The surface that this minibinder covers on PilT, a bacterial twitching motility protein, is formed mostly by helices, with a few loop residues at its margins. It mixes nonpolar side chains with polar and charged ones. The structures and outcomes described here are all computed predictions, and none has been tested by experiment.

The target sequence is: MTYCLDANVYIEAHRRYYAFDIAPGFWDAFSDWAAQGIILSPLPIYDEIAHTKDQLAEWAKAHKESLFVTPDESTVTAYSEIADLAVRHYEPQHVQVFLKGADPWVIAYAKAHDFVVVTMESLKAEQPSKKSSLIAGEIKIPNICQRIEVKFINTFDLLRVLRLTLR

The 66-residue starting binder is: MSNYELFVDVYLLLVEILEYARNGEYDSKEAKELKKEFKKLLKKLESVGPSNRSFVKKLEKYLKNV

Folding the sequences together gives this model.
């Protein structure tokens, strides 16, 4: 099984859960899993995390070839499906934010290849606005995944499935 | 510009046009300018590769059904 990671898996691990100086084994495991083809992220995720001057950006640059993949034609087809859903169901300002970012590419790549999305986001209750019948809230990865039947787990679930033990 | 990045630009412009349409402003000067630019982007997308023709037709149909 292959796992497709959103940007916050890396960012929250770096900033909150598994800092490089506290838990280097987390990052060594990610390096090994990338080399084995077990985890990946689409190239737009790289673009979001590699432009800073922090240790995460340095790590991402070092793993560009092993971990980050260019969207293929089947991924573009899935992106179009996701964009259509977003336009039909959500207020335009939220659609624009969502489509500008890397998140739809994560979902699209996972859909196209039957991979599992990894995200720290949670399902959000969605209510159409009284004015437009469109959802007036941020578009979350789990909510799109549910609409198009893409499986998703969080970072902690990933570590348990892959049986990581940090020392 | 890569093929997939052009799809982002196309969809972002479509969202702007649809906002004008939902506000009853589909025939405004601003919306007509956006539709003109959208058609330019669709020609660019089609020119990048013949496999994009079906996406171009889908997006043109989307605009007509507004």
């Amino acid at each position: 099984m292959t796992y497709c990671l959103d940007a916050n898996v890396y960012i929250e691990a770096h900033r909150r859960y598994y800092a490089f100086d506290i838990a280097p084994g987390f990052w060594d495991a990610f390096s090994d899993w990338a080399a084995q083809g077990i985890i990946l992220s689409p190239l737009p995720i790289y673009d979001e995390i590699a432009h800073t001057k922090d240790q995460l950006a340095e790590w991402a640059k070092a793993h560009k070839e092993s971990l980050f993949v260019t969207p293929d034609e089947s991924t573009v087809t899935a992106y179009s499906e996701i964009a259509d859903l977003a336009v039909r169901h959500y207020e335009p300002q939220h659609v624009q934010v969502f489509l500008k970012g890397a998140d739809p590419w994560v979902i699209a790549y996972a859909k196209a290849h039957d991979f599992v999305v990894v995200t720290m986001e949670s399902l959000k209750a969605e209510q159409p606005s009284k004015k437009s019948s469109l959802i007036a809230g941020e578009i979350k990865i789990p909510n799109i995944c549910q609409r198009i039947e893409v499986k998703f787990i969080n970072t902690f679930d990933l570590l348990r499935v892959l049986r990581l033990t940090l020392r | 510009m890569s093929n997939y990045e052009l799809f982002v630009d196309v969809y972002l412009l479509l969202v702007e046009i649809l906002e004008y349409a939902r506000n009853g402003e589909y025939d405004s000067k601003e919306a007509k300018e956006l539709k003109k630019e959208f058609k330019k982007l669709l020609k660019k997308l089609e020119s990048v590769g013949p496999s994009n023709r079906s996406f171009v037709k889908k997006l043109e149909k989307y605009l007509k059904n507004v």

The binder lays its first helix along this surface, from Tyr4 beside the target's Pro44 and Trp105 to Arg22 beside the target's Val87. Its third helix runs alongside, meeting the target's Ser80 and Asp84. Each design makes one or more changes to the current lead, initially the starting binder, and is compared with it.

## Design 1: Y11D and Y62F

With Y11D and Y62F, predicted binding falls steeply. In the starting binder, Tyr11 lies against the target's Ser80 and Ala83 and hydrogen-bonds to Ser80 and Asp84, while Tyr62 rests on the target's Asp84 and Val87. The variant cannot be placed reliably on the target. Replacing a broad ring with a short acid near Asp84 plausibly costs packing and adds repulsion, although the simultaneous loss of the Tyr62 hydroxyl may contribute.

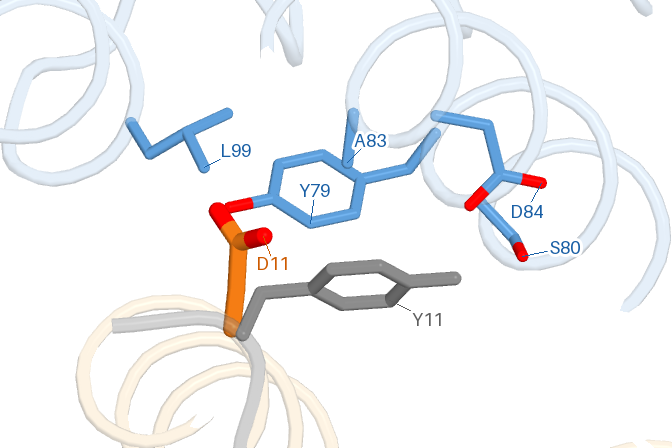
Y11D is overlaid on the earlier design's pose near the target's Ser80, Ala83 and Asp84, with the old side chain gray, the new one orange and target residues blue. The close-ups each come from a single predicted structure, whose polar contacts are dashed; the discussion ignores those that don't recur across predictions.

## Design 2: R22Q

If R22Q were made, binding would probably be improved. Arg22, on the binder's first helix, hydrogen-bonds to the backbone of the target's Val87. Gln22 instead bonds to the target's Glu91 and rests against Pro92, and the backbone of the binder's Leu12 gains a hydrogen bond to the target's Gln96. The shorter, neutral amide appears to fit this edge better. This design becomes the current lead.

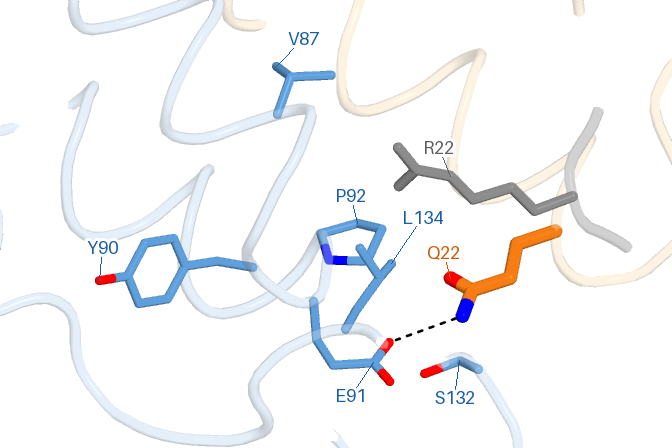
R22Q is shown with the target's Val87, Glu91 and Pro92.

## Design 3: F7N, Y11F and V15A

After F7N, Y11F and V15A, the predicted affinity is lower. On the binder's first helix, Asn7 stays against the target's Val76 and adds a hydrogen bond to Ser80. Phe11 still packs but cannot form the tyrosine's bonds to Ser80 and Asp84, and Ala15 no longer reaches the target's Pro92. The binder's Tyr4 also leaves the target's Pro44, Thr70 and Pro71. These losses seem to outweigh the gains, but no single change can be blamed.

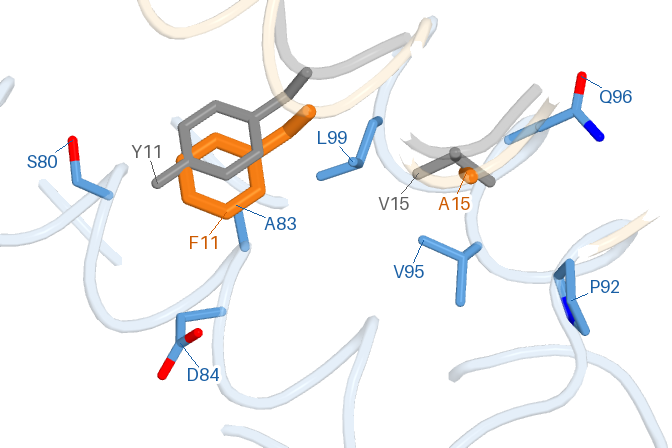
Y11F and V15A are shown with the target's Ser80, Asp84, Pro92 and Val95.

## Design 4: V15T

In terms of predicted binding, V15T is a step backward from the current lead. The binder's Val15 sits against the target's Pro92, Val95 and Gln96. Threonine, similar in shape, gains a hydrogen bond to Gln96 but loses Pro92, and the bonds from the binder's Tyr11 to Ser80 and from its Leu12 backbone to Gln96 disappear. A hydroxyl seems a poor exchange for a methyl group in this largely nonpolar niche.

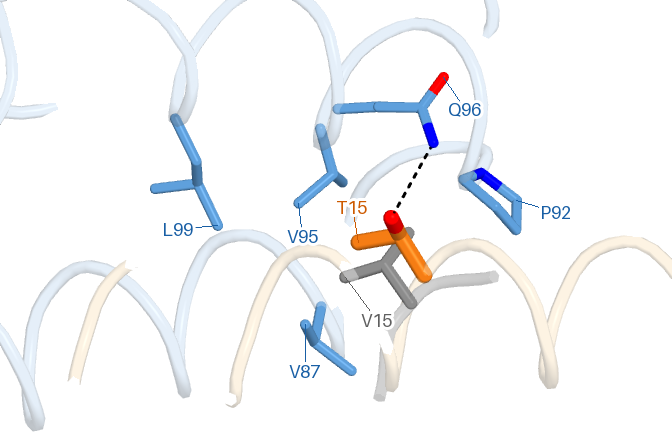
V15T is shown with the target's Pro92, Val95 and Gln96.

## Design 5: Y11W and L12E

With Y11W and L12E, modelled binding drops sharply. In the current lead, Tyr11 bonds to the target's Ser80 and Asp84, and Leu12 lies across the target's Gln96, Leu99 and Lys100. The variant yields no dependable complex. Placing a carboxylate against Leu99 could be costly despite the nearby lysine, but this pairing cannot separate that effect from the larger ring at position 11.

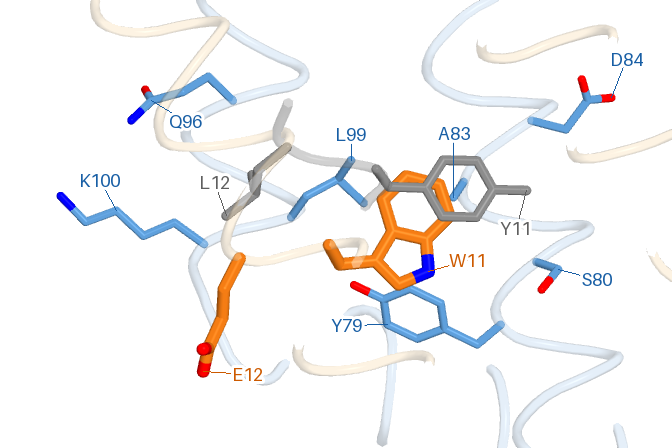
Y11W and L12E are shown with the target's Ser80, Asp84, Leu99 and Lys100.

## Design 6: L12Q

If L12Q were made alone, binding would probably be severely compromised. Again no trustworthy pose emerges, even though glutamine carries no charge. The target's Leu99 and the hydrocarbon stretches of Gln96 and Lys100 apparently need a hydrophobic partner like the binder's Leu12. By inference, L12E could be enough to explain the preceding result.

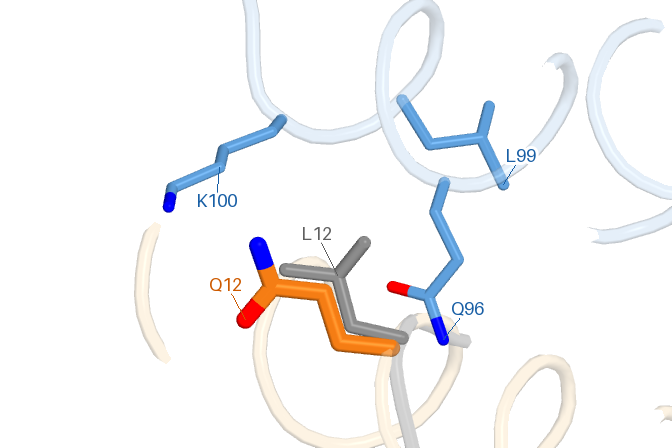
L12Q is overlaid on the earlier design's pose beside the target's Gln96, Leu99 and Lys100.

## Design 7: Y4M, Q22R and F55Y

After Y4M, Q22R and F55Y, the computed affinity is lower. The binder's Met4 retains the target's Pro44, Pro71 and Trp105 but misses Thr70. Arg22 gives up the bond to the target's Glu91 and only grazes its surroundings. On the binder's third helix, Tyr55 bonds to the target's Thr77 but leaves Ser80. Reversing the favorable R22Q probably accounts for part of the decline, so the cost of the other changes is uncertain.

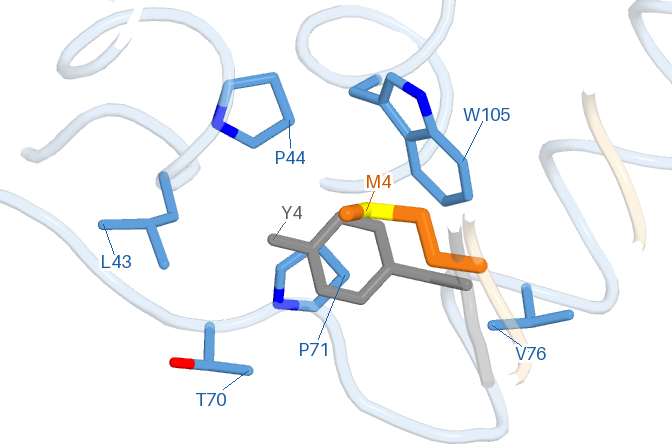
Y4M is shown with the target's Pro44, Thr70, Pro71 and Trp105.

## Design 8: Y11W and E16M

For predicted binding, Y11W with E16M is an improvement over the current lead. The binder's Trp11 keeps a hydrogen bond to the target's Ser80 and, though it loses the bond to Asp84, extends its packing to Tyr79, Asp84 and Val87. Met16 settles against the target's Gln96, which Glu16 only brushes. Broader nonpolar coverage plausibly outweighs the hydrogen bonds lost here and elsewhere, although the two changes share the credit. Tryptophan evidently can fit, which further implicates L12E in design 5. Both changes pass into the new current lead.

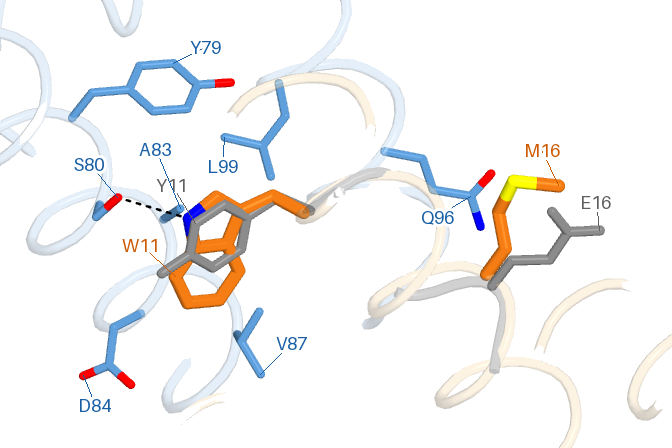
Y11W and E16M are shown with the target's Tyr79, Ser80, Val87 and Gln96.

## Design 9: F7Y, W11F and M16F

With F7Y, W11F and M16F, expected binding goes down a long way. The binder's Tyr7 touches the target's Tyr79 as well as Val76, and Phe16 stays on Gln96. Phe11, however, covers only the target's Ser80 and Ala83 and forms no hydrogen bond. The binder's Lys58 and Tyr62 also lose their polar links to the target's Asp84. The smaller ring at position 11 is a likely contributor, though it is not isolated here.

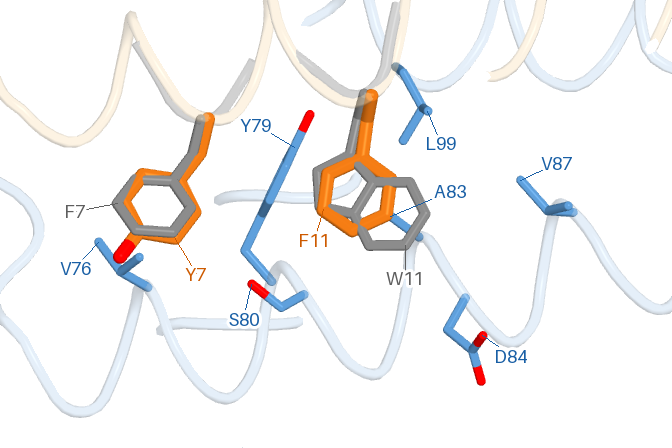
W11F and F7Y are shown with the target's Val76, Tyr79, Ser80 and Ala83.

## Design 10: Y4S and Q22L

If Y4S and Q22L were made, binding would probably be greatly weakened. The binder's Tyr4 spans the target's Pro44, Thr70, Pro71 and Trp105, whereas Ser4 makes only glancing contact with Val76 and Trp105. Leu22 stays on the target's Pro92 but cannot hydrogen-bond to Glu91. Both ends of the first helix thus lose interactions, which may explain the size of the effect.

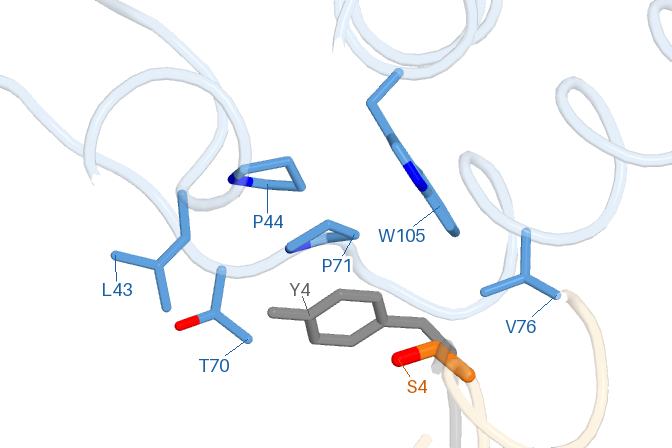
Y4S is shown with the target's Pro44, Pro71, Val76 and Trp105.

## Design 11: F7Y, L12V and E19L

After F7Y, L12V and E19L, the predicted affinity is about the same. The binder's Tyr7 remains on the target's Val76, and Val12 keeps Leu99 and Lys100 while losing Gln96. Leu19 retains the target's Pro92 but drops the glutamate's contact with Gln93 and its bond to Gln96. Unless the changes offset one another, those lost contacts matter little, and a smaller hydrophobic residue suffices at position 12. The current lead is retained.

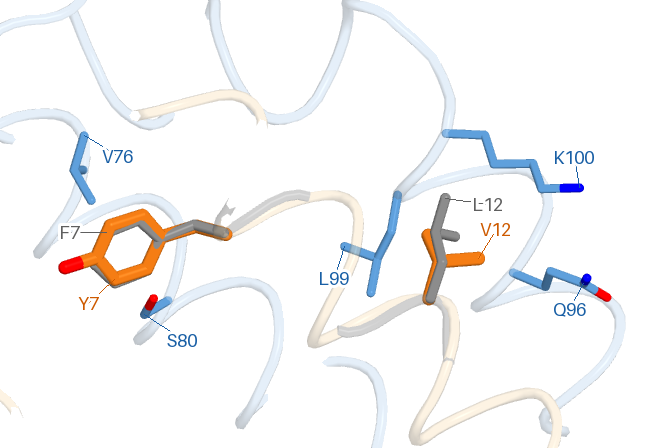
L12V and F7Y are shown with the target's Val76, Gln96, Leu99 and Lys100.

## Design 12: Y4P

In terms of modelled binding, Y4P is a setback relative to the current lead. The binder's Pro4 touches only the target's Val76, vacating the site between Pro44, Thr70, Pro71 and Trp105. The distant bond from the binder's Gln22 to Glu91 also goes. This single change supports a role for the tyrosine ring, although proline may additionally disturb the start of the helix.

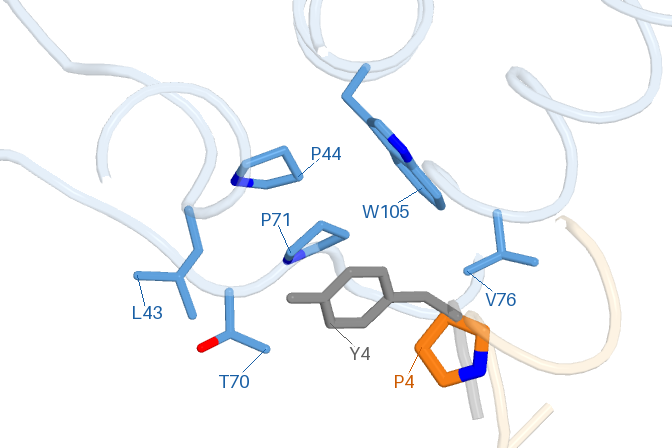
Y4P is shown with the target's Pro44, Pro71, Val76 and Trp105.

## Design 13: L12Y and F55N

With L12Y and F55N, predicted binding declines markedly. The binder's Tyr12 meets the target's Gln96 and Lys100 but not Leu99, and Asn55 scarcely reaches Ser80, on which Phe55 rests. The binder's Trp11 also loses the target's Val87, and its Lys58 loses the salt bridge to Asp84. Both changes add polarity where nonpolar groups pack, and either could be responsible.

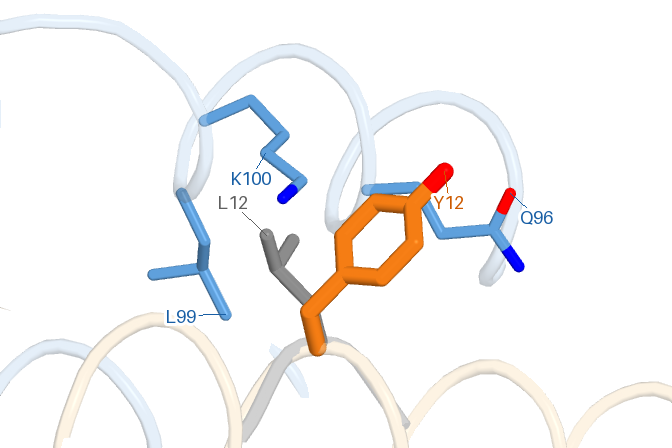
L12Y is shown with the target's Gln96, Leu99 and Lys100.

## Design 14: F7Y

If F7Y were made alone, binding would probably be essentially untouched. Either ring at binder position 7 lies on the target's Val76, and the added hydroxyl finds no partner. This points to W11F or M16F as the likelier source of the decline in design 9. The current lead is unchanged.

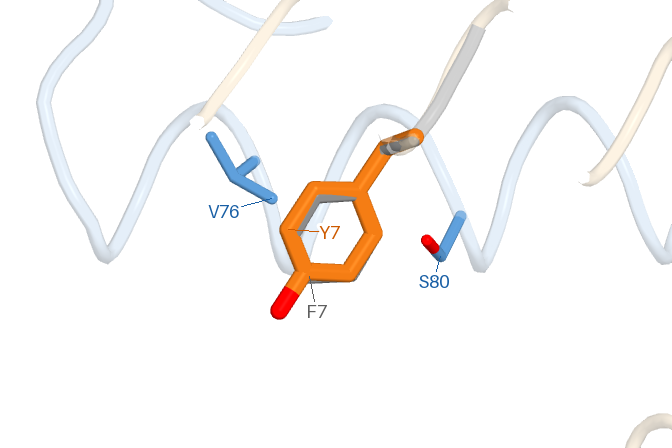
F7Y is shown with the target's Val76 and Ser80.

## Design 15: V66I

After V66I, the computed affinity is much the same. This residue lies in the loop at the binder's C-terminus, where neither valine nor isoleucine makes lasting contact with the target. The extra carbon presumably has nothing on PilT to act on, and the change is not kept.

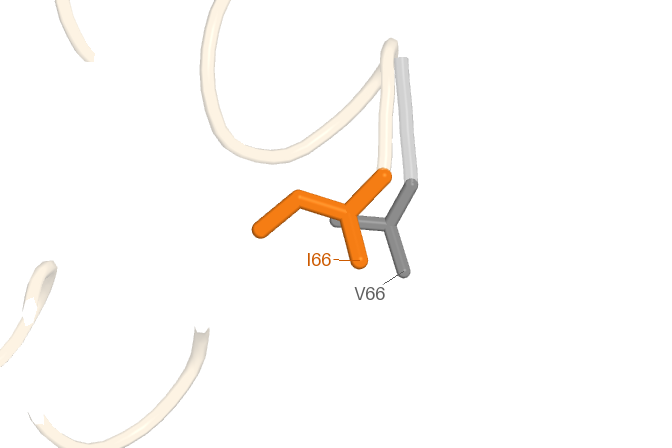
V66I is shown with no target residue close enough to be drawn.

## Design 16: Y4W and V15I

For predicted binding, Y4W with V15I is a large step backward from the current lead. The binder's Trp4 keeps the target's Pro44, Pro71 and Trp105 but loses Thr70, while Ile15 adds the target's Val87 and Leu99 to the valine's contacts. The binder's Gln22 loses its bond to Glu91, and its Lys58 the salt bridge to Asp84. The local packing does not explain so large a fall; the added bulk may shift the binder.

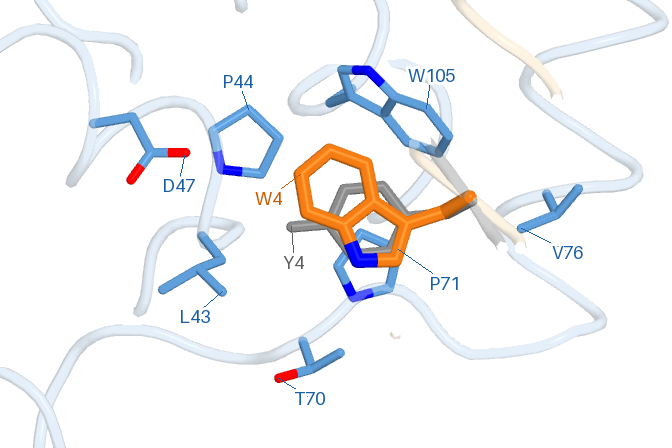
Y4W is shown with the target's Pro44, Thr70, Pro71 and Trp105.

## Design 17: V8A, L12F and F55L

With V8A, L12F and F55L, predicted binding goes up. Each new binder residue keeps its predecessor's target partners: Ala8 meets Tyr79 and Trp105, Phe12 covers Gln96, Leu99 and Lys100, and Leu55 rests on Ser80. The contacts therefore do not explain the gain. Possibly the smaller Ala8 accommodates the larger Phe12 one helical turn away, but no change is isolated. All three are carried forward.

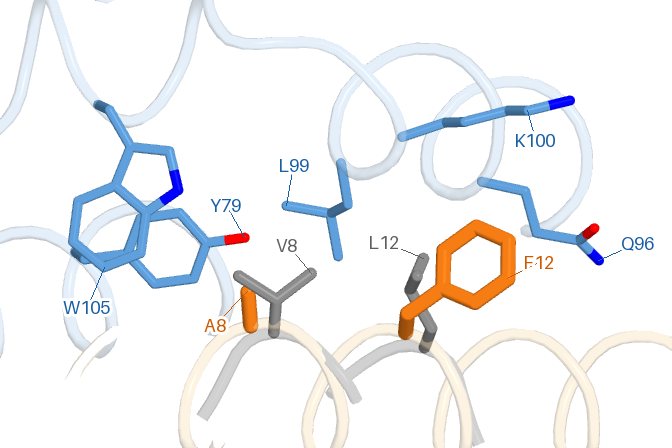
L12F and V8A are shown with the target's Tyr79, Leu99, Lys100 and Trp105.

## What the predictions favor

Design 17 is the best overall, combining V8A, Y11W, L12F, E16M, R22Q and F55L. It has a confidently modelled interface and is predicted to bind far better than the starting binder.

Its sequence is: MSNYELFADVWFLLVMILEYAQNGEYDSKEAKELKKEFKKLLKKLESVGPSNRSLVKKLEKYLKNV

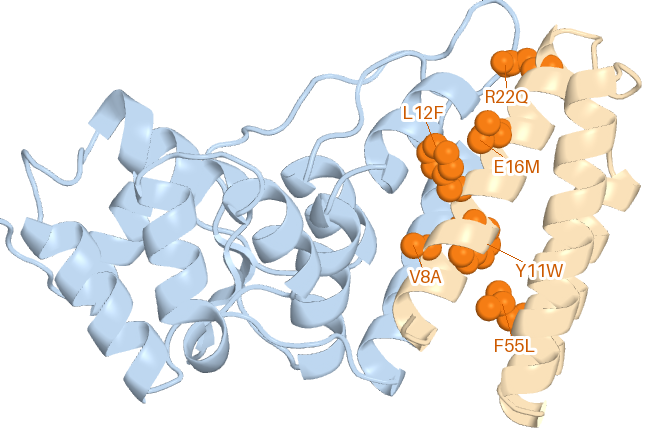
The final complex is shown with the target pale blue, the binder pale orange and the side chains that differ from the start as orange spheres.

The predictions favor a binder whose first helix carries most of the interface. Tyrosine is preferred at binder position 4, against the target's Pro44, Thr70, Pro71 and Trp105. At position 11 they favor a large ring that can donate a hydrogen bond to the target's Ser80, with tryptophan in the best design. Position 12 calls for a nonpolar side chain on the target's Leu99, position 15 for valine beside Pro92 and Val95, and position 22 for glutamine reaching Glu91.

In supporting roles, the best design has alanine at position 8, methionine at 16 and leucine at 55, each introduced only alongside other changes. The binder's Lys58 and Tyr62 provide polar partners for the target's Asp84. Position 7 accepts phenylalanine or tyrosine, and position 66 accepts valine or isoleucine.

The predictions argue against polar residues at positions 12 and 15 and proline at 4. Less directly, they also disfavor other replacements of Tyr4, aspartate or phenylalanine at 11, and combinations that break the salt bridge to the target's Asp84.